User: What chemical problem does this site on head completion nuclease pose for a nanobody?

The target sequence: MAMYLQGKYVPVNPKKYKGDVNKIVFRSSLELVAFKFCDMNPAIVYWSSEETVIPYISPVDGRAHRYFMDLKVWTRRQDSEELQITLIEIKPKDQIKEPRKTKTMKESTFNNSMRTWLVNQAKWTATKEHCAKVGWKFIIWTEEHLVPGEDPEVKKQFALRSKKKREVEMEDRRRAQRINALKEQMKKETSNKQTTKPEDDGLLLP

The starting nanobody: DVQLVESGGGLVQPGGSLRLSCAASESILDLPPVAWYRQGPGEQRELVAVINLAGSASYADSVKGRFTISRDNAKNMVYLLMSNLRPEDTAVYYCNRGSGEPWGQGTQVTVSS

Folding the sequences together gives this model.
Amino acid sequence: MAMYLQGKYVPVNPKKYKGDVNKIVFRSSLELVAFKFCDMNPAIVYWSSEETVIPYISPVDGRAHRYFMDLKVWTRRQDSEELQITLIEIKPKDQIKEPRKTKTMKESTFNNSMRTWLVNQAKWTATKEHCAKVGWKFIIWTEEHLVPGEDPEVKKQFALRSKKKREVEMEDRRRAQRINALKEQMKKETSNKQTTKPEDDGLLLP
Amino acid sequence: DVQLVESGGGLVQPGGSLRLSCAASESILDLPPVAWYRQGPGEQRELVAVINLAGSASYADSVKGRFTISRDNAKNMVYLLMSNLRPEDTAVYYCNRGSGEPWGQGTQVTVSS
Repeated sequence: MAMYLQGKYVPVNPKKYKGDVNKIVFRSSLELVAFKFCDMNPAIVYWSSEETVIPYISPVDGRAHRYFMDLKVWTRRQDSEELQITLIEIKPKDQIKEPRKTKTMKESTFNNSMRTWLVNQAKWTATKEHCAKVGWKFIIWTEEHLVPGEDPEVKKQFALRSKKKREVEMEDRRRAQRINALKEQMKKETSNKQTTKPEDDGLLLP
Repeated sequence: DVQLVESGGGLVQPGGSLRLSCAASESILDLPPVAWYRQGPGEQRELVAVINLAGSASYADSVKGRFTISRDNAKNMVYLLMSNLRPEDTAVYYCNRGSGEPWGQGTQVTVSS
């Protein structure tokens, strides 16, 4: 296991934290950003990290395992004085999608990614079921929620603009090809007053 | 599950200001980005502004410097403050969670002298 950036998180607002404020550990930069959000945002009444345990059956070994939830948050409801509890998994978006094997990807890398994805699906299914029983919510936060420049709508609009730009470029190329084919046909007609062969798509105009 | 309802549109003169509101029916912590779109008469719907949970915002070039998107997570609200409005800003404005459909009814903004 790679030892990534981790450290002690010291809350600015320790009374918001449910648990031992001296033992809050972030295990990635994405977690650090999420903890800062929970600590500072007034929408979050209370929060805790790694306090809720969800049992699940691992699809890898068929045995019961324990899943420690990244975050538990308490927020106000619009229609009640009771607080809404939400369990939150912090996960990079790439780890949510089902892996696909590429030609350059090693088989072992793909198999490890698939195992991780299957385990995550089992964890999240068990979590959703638990939340439904107790009236809690379950959500997943990614870099799209937390990190500047990772907005999915911005990325979607860039992809749509790129597709439209490519379509325009392809149509321009097709038009140029038709024009060139017409010019070549006109040369043949000038040098040969006999019939010309039936031609390709030169009869179709844009 | 979460419904978004637009409000705050109206008739304004060129150069005027208007603030649109997008109310969520429940907590917007589950809403990754929220976006404002607009659709003018006979036009395709276009993205105007996007804001993520952490408050990072992006804008279409046509509105940059004039419009400000913001969110209040405690009140489950997203706002679009429109300043220095122009006739070409006339459109029905929609807020959406980034999934596309379904769209709400929108709120009409008309900029006319």

Reply: The site sets greasy side chains beside a cluster of acids, so a binder has to suit both. The target's Phe37, Ile139, Trp141 and Leu146 form a hydrophobic patch around His145, while its Glu144, Asp151 and Glu153 lie near Val154. The nanobody starts out making contact mainly through CDR1 and CDR2. Numbering is sequential along each chain, with no antibody scheme. All structures and outcomes here are computed predictions, not measurements.

User: The starting design is the template, and each step changes the nanobody. What happens with methionine in place of Ser56 and asparagine in place of Gly98?

Reply: Predicted affinity falls. Ser56 in CDR2 rests against the target's Pro148, while Gly98 in CDR3 has no regular partner. The variant has no reliable binding pose, so neither change can be singled out.

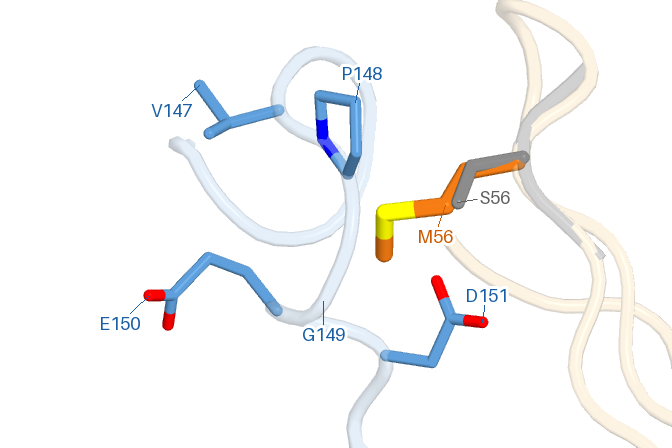
Methionine (orange) in place of Ser56 (gray), overlaid on the earlier pose near the target's Pro148 and Gly149 (blue). In every panel, a dashed line is a polar contact in that particular model; the text follows the consensus of the predictions, so the two can differ.

User: And alanine in place of Pro32, with histidine in place of Ser99?

Reply: The modelled interaction gets weaker. Pro32 in CDR1 meets the target's His145, and Ser99 in CDR3 makes no consistent contact. The variant's placement is uncertain, leaving the cause open.

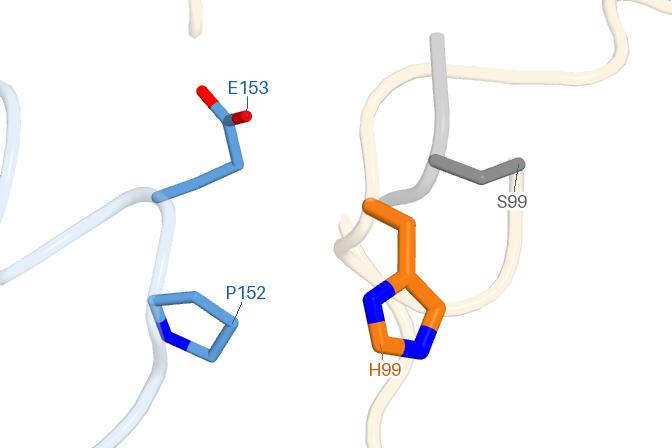
Histidine in place of Ser99, with the target's Pro152 and Glu153.

User: What about asparagine in place of Ala54 and methionine in place of Ser56?

Reply: That is a large predicted loss. Ala54 in CDR2 touches the target's Leu146 and shares a backbone hydrogen bond with His145. No dependable pose emerges, but two larger side chains may crowd this close-fitting loop.

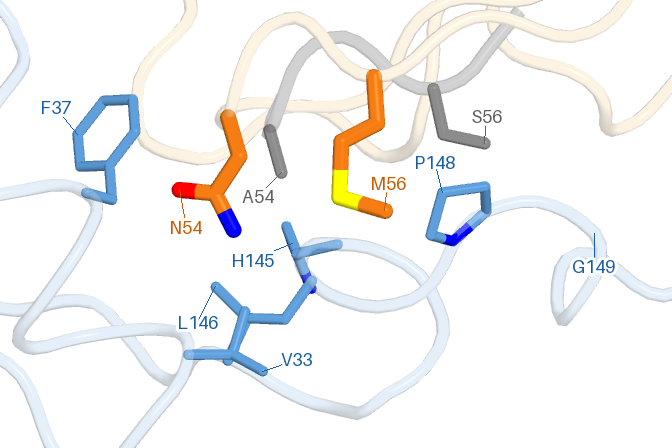
Asparagine in place of Ala54 and methionine in place of Ser56, with the target's His145, Leu146 and Pro148.

User: How about isoleucine in place of Leu31 and asparagine in place of Ser58?

Reply: Predicted affinity rises, and this becomes the template. Position 31 in CDR1 gives up a faint contact with the target's His145. In CDR2, Asn58 settles against Val154, which serine only grazes. The longer reach may help, though the changes come together.

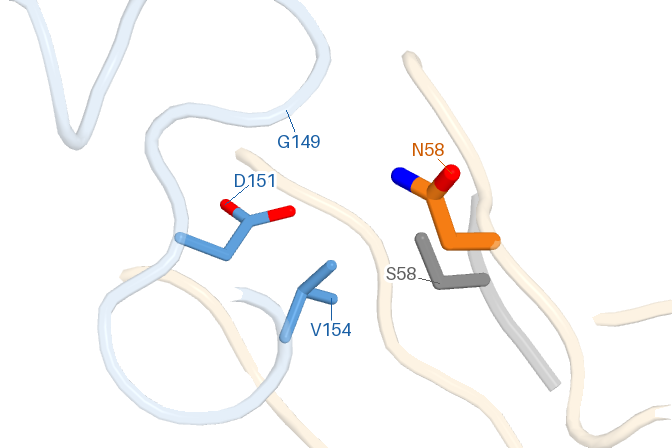
Asparagine in place of Ser58, with the target's Asp151 and Val154.

User: What follows from isoleucine in place of Leu53 and glycine in place of Ser99?

Reply: The predicted effect is strongly negative. Leu53 in CDR2 nestles among the target's Phe37, Trp141 and His145, whereas Ser99 just brushes Glu153. Isoleucine branches nearer the backbone and may fit badly, but without a trustworthy pose that is conjecture.

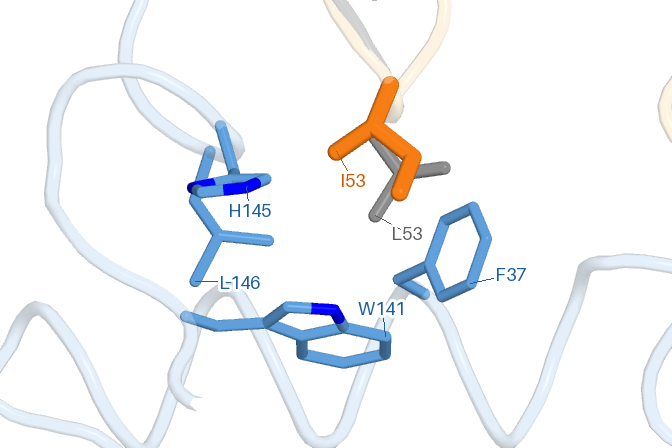
Isoleucine in place of Leu53, overlaid on the earlier pose by the target's Phe37, Trp141 and His145.

User: And leucine in place of Ser27, phenylalanine in place of Ile28 and proline in place of Val50?

Reply: Predicted affinity falls sharply. The two CDR1 residues have little contact to lose, but Val50 in CDR2 lies against the target's Asp151 and Val154. Proline could distort its strand, though the variant is not placed clearly enough to tell.

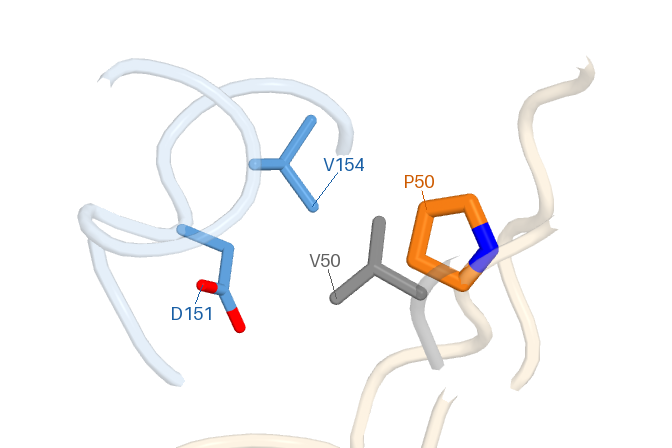
Proline in place of Val50, with the target's Asp151 and Val154.

User: What about serine in place of Asp30 and arginine in place of Pro33, both in CDR1?

Reply: The modelled interaction gets much stronger, and both changes enter the template. Ser30 keeps the contact with the target's Ile139 and adds a backbone hydrogen bond to His145. Where proline merely touches Glu144 and Asp151, Arg33 forms salt bridges with both. The nanobody's Glu26 also pairs with Lys137, although its Tyr37 loses Glu153. Removing an acid and adding a base plausibly both suit this acidic surface.

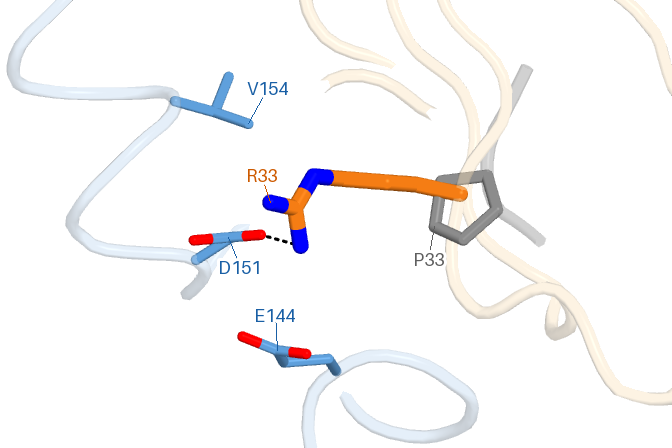
Arginine in place of Pro33, with the target's Glu144, Asp151 and Val154.

User: How do glutamate in place of Leu29 and glutamine in place of Ala54 fare?

Reply: They bring a large predicted loss. Leu29 in CDR1 leans on the target's Phe37, and Ala54 on Leu146. The pose becomes unreliable, perhaps because charged or polar groups are costly to bury in that greasy patch.

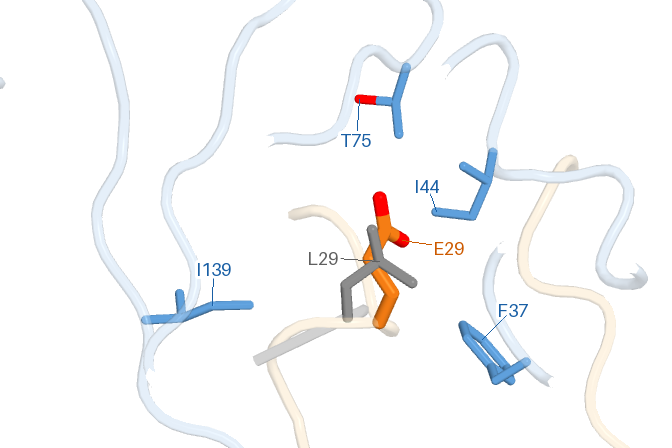
Glutamate in place of Leu29, overlaid on the earlier pose near the target's Phe37, Ile44 and Ile139.

User: And lysine in place of Ser30, with proline in place of Ile31?

Reply: Predicted affinity holds about level, and the template stays. Lys30 keeps serine's contacts with the target's Ile139 and His145, and position 31 still only skims His145. A hydrogen bond made by the backbone can survive a different side chain.

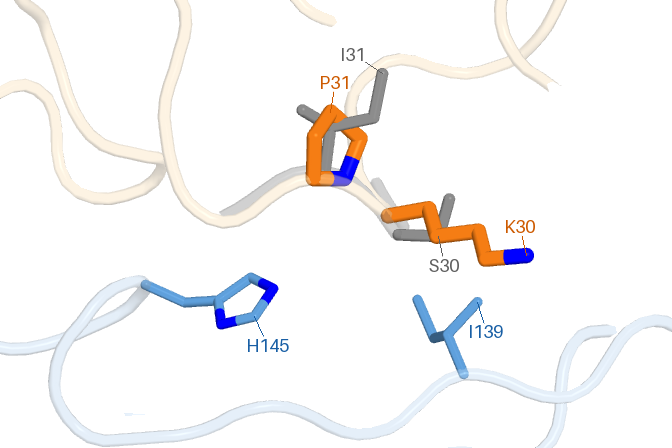
Lysine in place of Ser30 and proline in place of Ile31, with the target's Ile139 and His145.

User: What about leucine in place of Ile31, tyrosine in place of Arg33 and arginine in place of Ser99?

Reply: The predicted effect is neutral, so none is kept. Tyr33 lies against the target's Glu144 and Asp151 without salt bridges, and the nanobody's Val50 gains contact with Phe158. Positions 31 and 99 stay marginal. The ring's broad surface may make up for the lost charge.

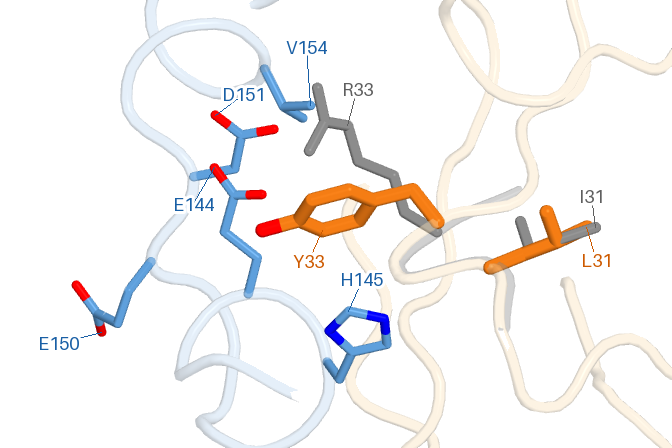
Tyrosine in place of Arg33 and leucine in place of Ile31, with the target's Glu144, His145 and Asp151.

User: And glutamate in place of Arg33, with leucine in place of Ala54?

Reply: The modelled interaction weakens. Glu33 gives up the salt bridges and puts a negative charge beside the target's Asp151. Leu54 reaches the target's Val33 and Phe37, but the nanobody's positions 53 and 54 both lose their backbone hydrogen bonds to His145. Repulsion, a displaced loop or both could be responsible.

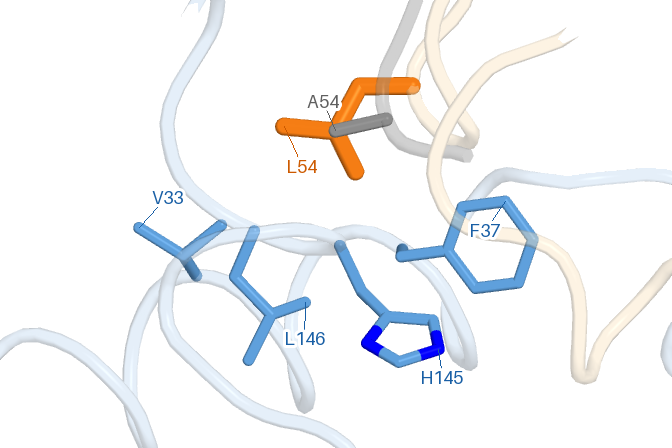
Leucine in place of Ala54, with the target's Val33, Phe37, His145 and Leu146.

User: What comes of alanine in place of Pro32, phenylalanine in place of Gly98 and arginine in place of Ser99?

Reply: There is a predicted gain, and all three join the template. Ala32 keeps proline's contacts with the target's Glu144 and His145. Phe98 spreads over Glu153, Val154 and Gln157, where glycine offers nothing, while Arg99 makes only glancing contact. The nanobody's Arg33 adds a salt bridge to Glu153. The ring is the likeliest contributor, but it is not isolated.

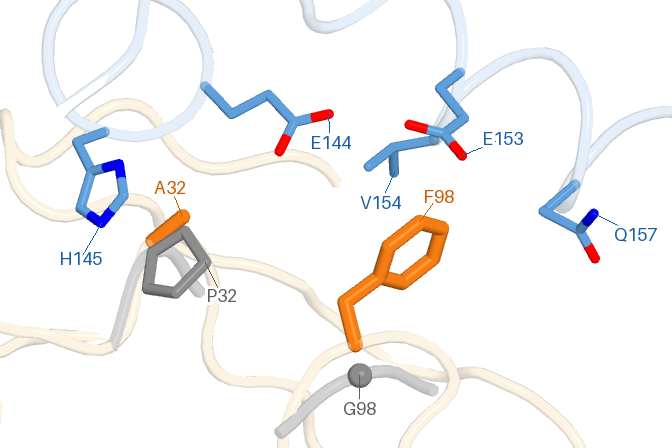
Alanine in place of Pro32 and phenylalanine in place of Gly98, with the target's His145, Glu153, Val154 and Gln157.

User: How about glycine in place of Leu53 and threonine in place of Phe98?

Reply: Predicted affinity falls steeply. Gly53 retains the backbone hydrogen bond to the target's His145 but loses Phe37 and Trp141. Thr98 finds no lasting partner, and Arg33 loses its bridge to Glu153. Stripping two hydrophobic contacts at once probably explains the drop.

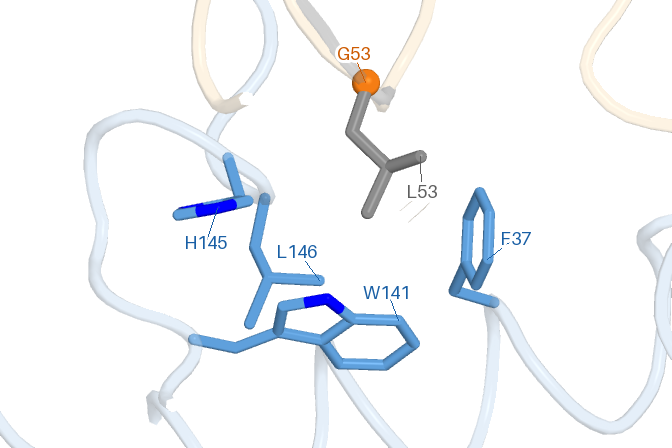
Glycine in place of Leu53, with the target's Phe37, Trp141 and His145.

User: And serine in place of both Ala54 and Asn58?

Reply: The modelled interaction is essentially unchanged, as is the template. Ser54 keeps alanine's contacts and adds a hydrogen bond to the backbone of the target's Leu146. Ser58 loses asparagine's hydrogen bond to the Asp151 backbone and loosens from Val154. The effects may cancel.

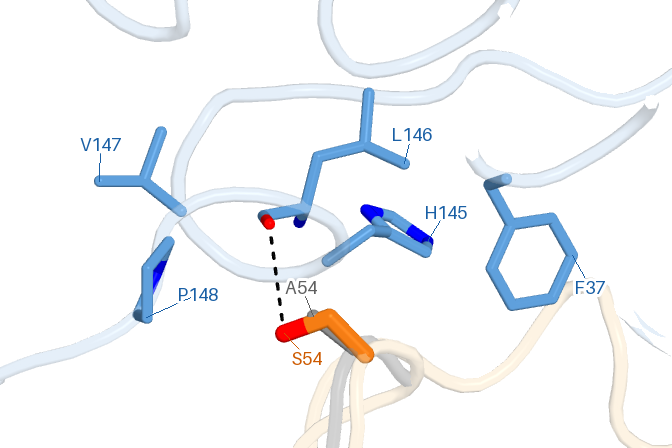
Serine in place of Ala54, with the target's His145 and Leu146.

User: What about aspartate in place of Leu29 and leucine in place of Ile31?

Reply: The predicted loss is large. Asp29 keeps the backbone hydrogen bond to the target's Trp141 but leaves Phe37, and the nanobody's Glu26 loses its salt bridge to Lys137. Leu31 is as peripheral as before, so the acid in a hydrophobic spot is the likelier cause.

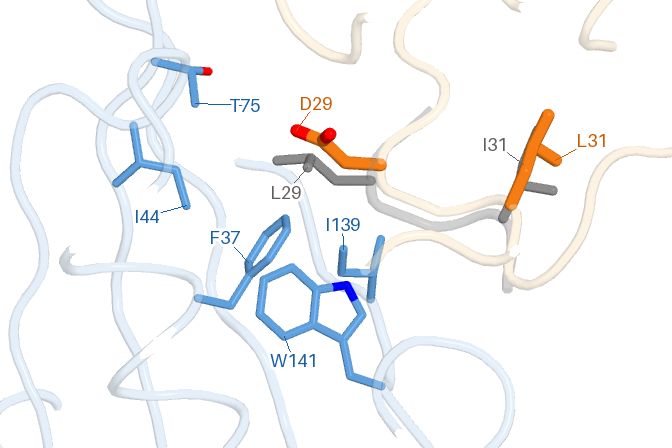
Aspartate in place of Leu29 and leucine in place of Ile31, with the target's Phe37, Ile139 and Trp141.

User: And isoleucine in place of Leu29, phenylalanine in place of Ser30 and tyrosine in place of Ile31?

Reply: The predicted effect is heavily negative. Ile29 still meets the target's Phe37 and Trp141, and Tyr31 hardly reaches His145. Phe30 extends beyond Ile139 to Thr86 and Lys137, while its backbone hydrogen bond to His145 passes to the nanobody's Ala32. These contacts do not explain so large a drop.

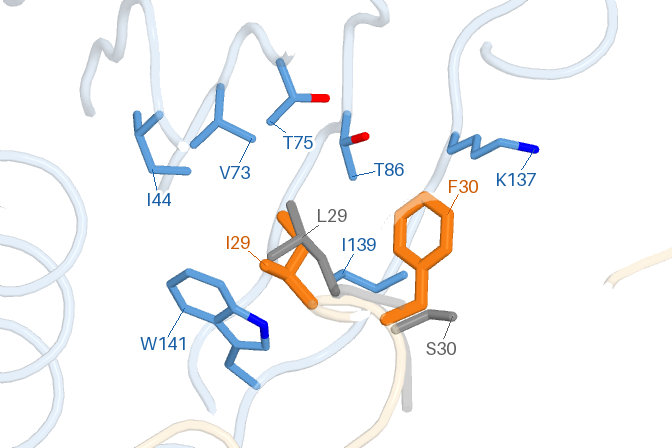
Isoleucine in place of Leu29 and phenylalanine in place of Ser30, with the target's Thr86, Lys137, Ile139 and Trp141.

User: Which design is best overall?

Reply: It is the template carrying Ser30, Ile31, Ala32, Arg33, Asn58, Phe98 and Arg99, with a confidently modelled interface and far higher predicted affinity than the start.

Its sequence: DVQLVESGGGLVQPGGSLRLSCAASESILSIARVAWYRQGPGEQRELVAVINLAGSANYADSVKGRFTISRDNAKNMVYLLMSNLRPEDTAVYYCNRFRGEPWGQGTQVTVSS

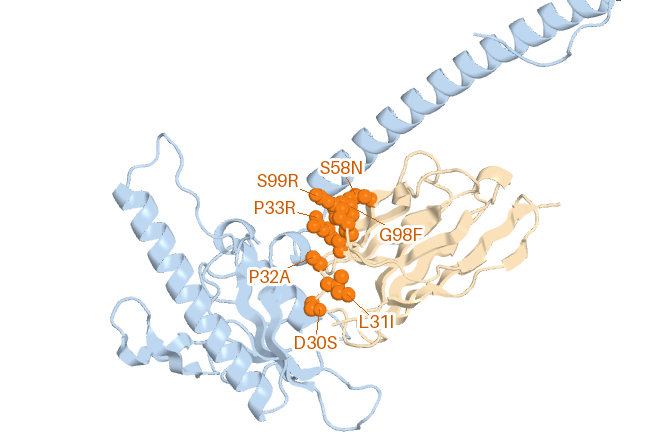
The final complex, with the target pale blue, the nanobody pale orange and side chains that differ from the start as orange spheres.

User: So what does this target want from a binder?

Reply: The predictions favor leucines at nanobody positions 29 and 53, against the target's Phe37 and Trp141, and a small alanine or serine at 54, preserving the backbone bonds to His145. They favor arginine at 33 facing Glu144, Asp151 and Glu153, with tyrosine a possible alternative. Phenylalanine at 98 and asparagine at 58 suit the surface around Val154. Serine or lysine fits at 30, and 31 makes little contact.

They disfavor acids at 29 or 33, larger side chains at 54 or 56, proline at 50 and stripping the side chains at 53 and 98. Since the changes all come in groups, these single-position preferences remain inferences.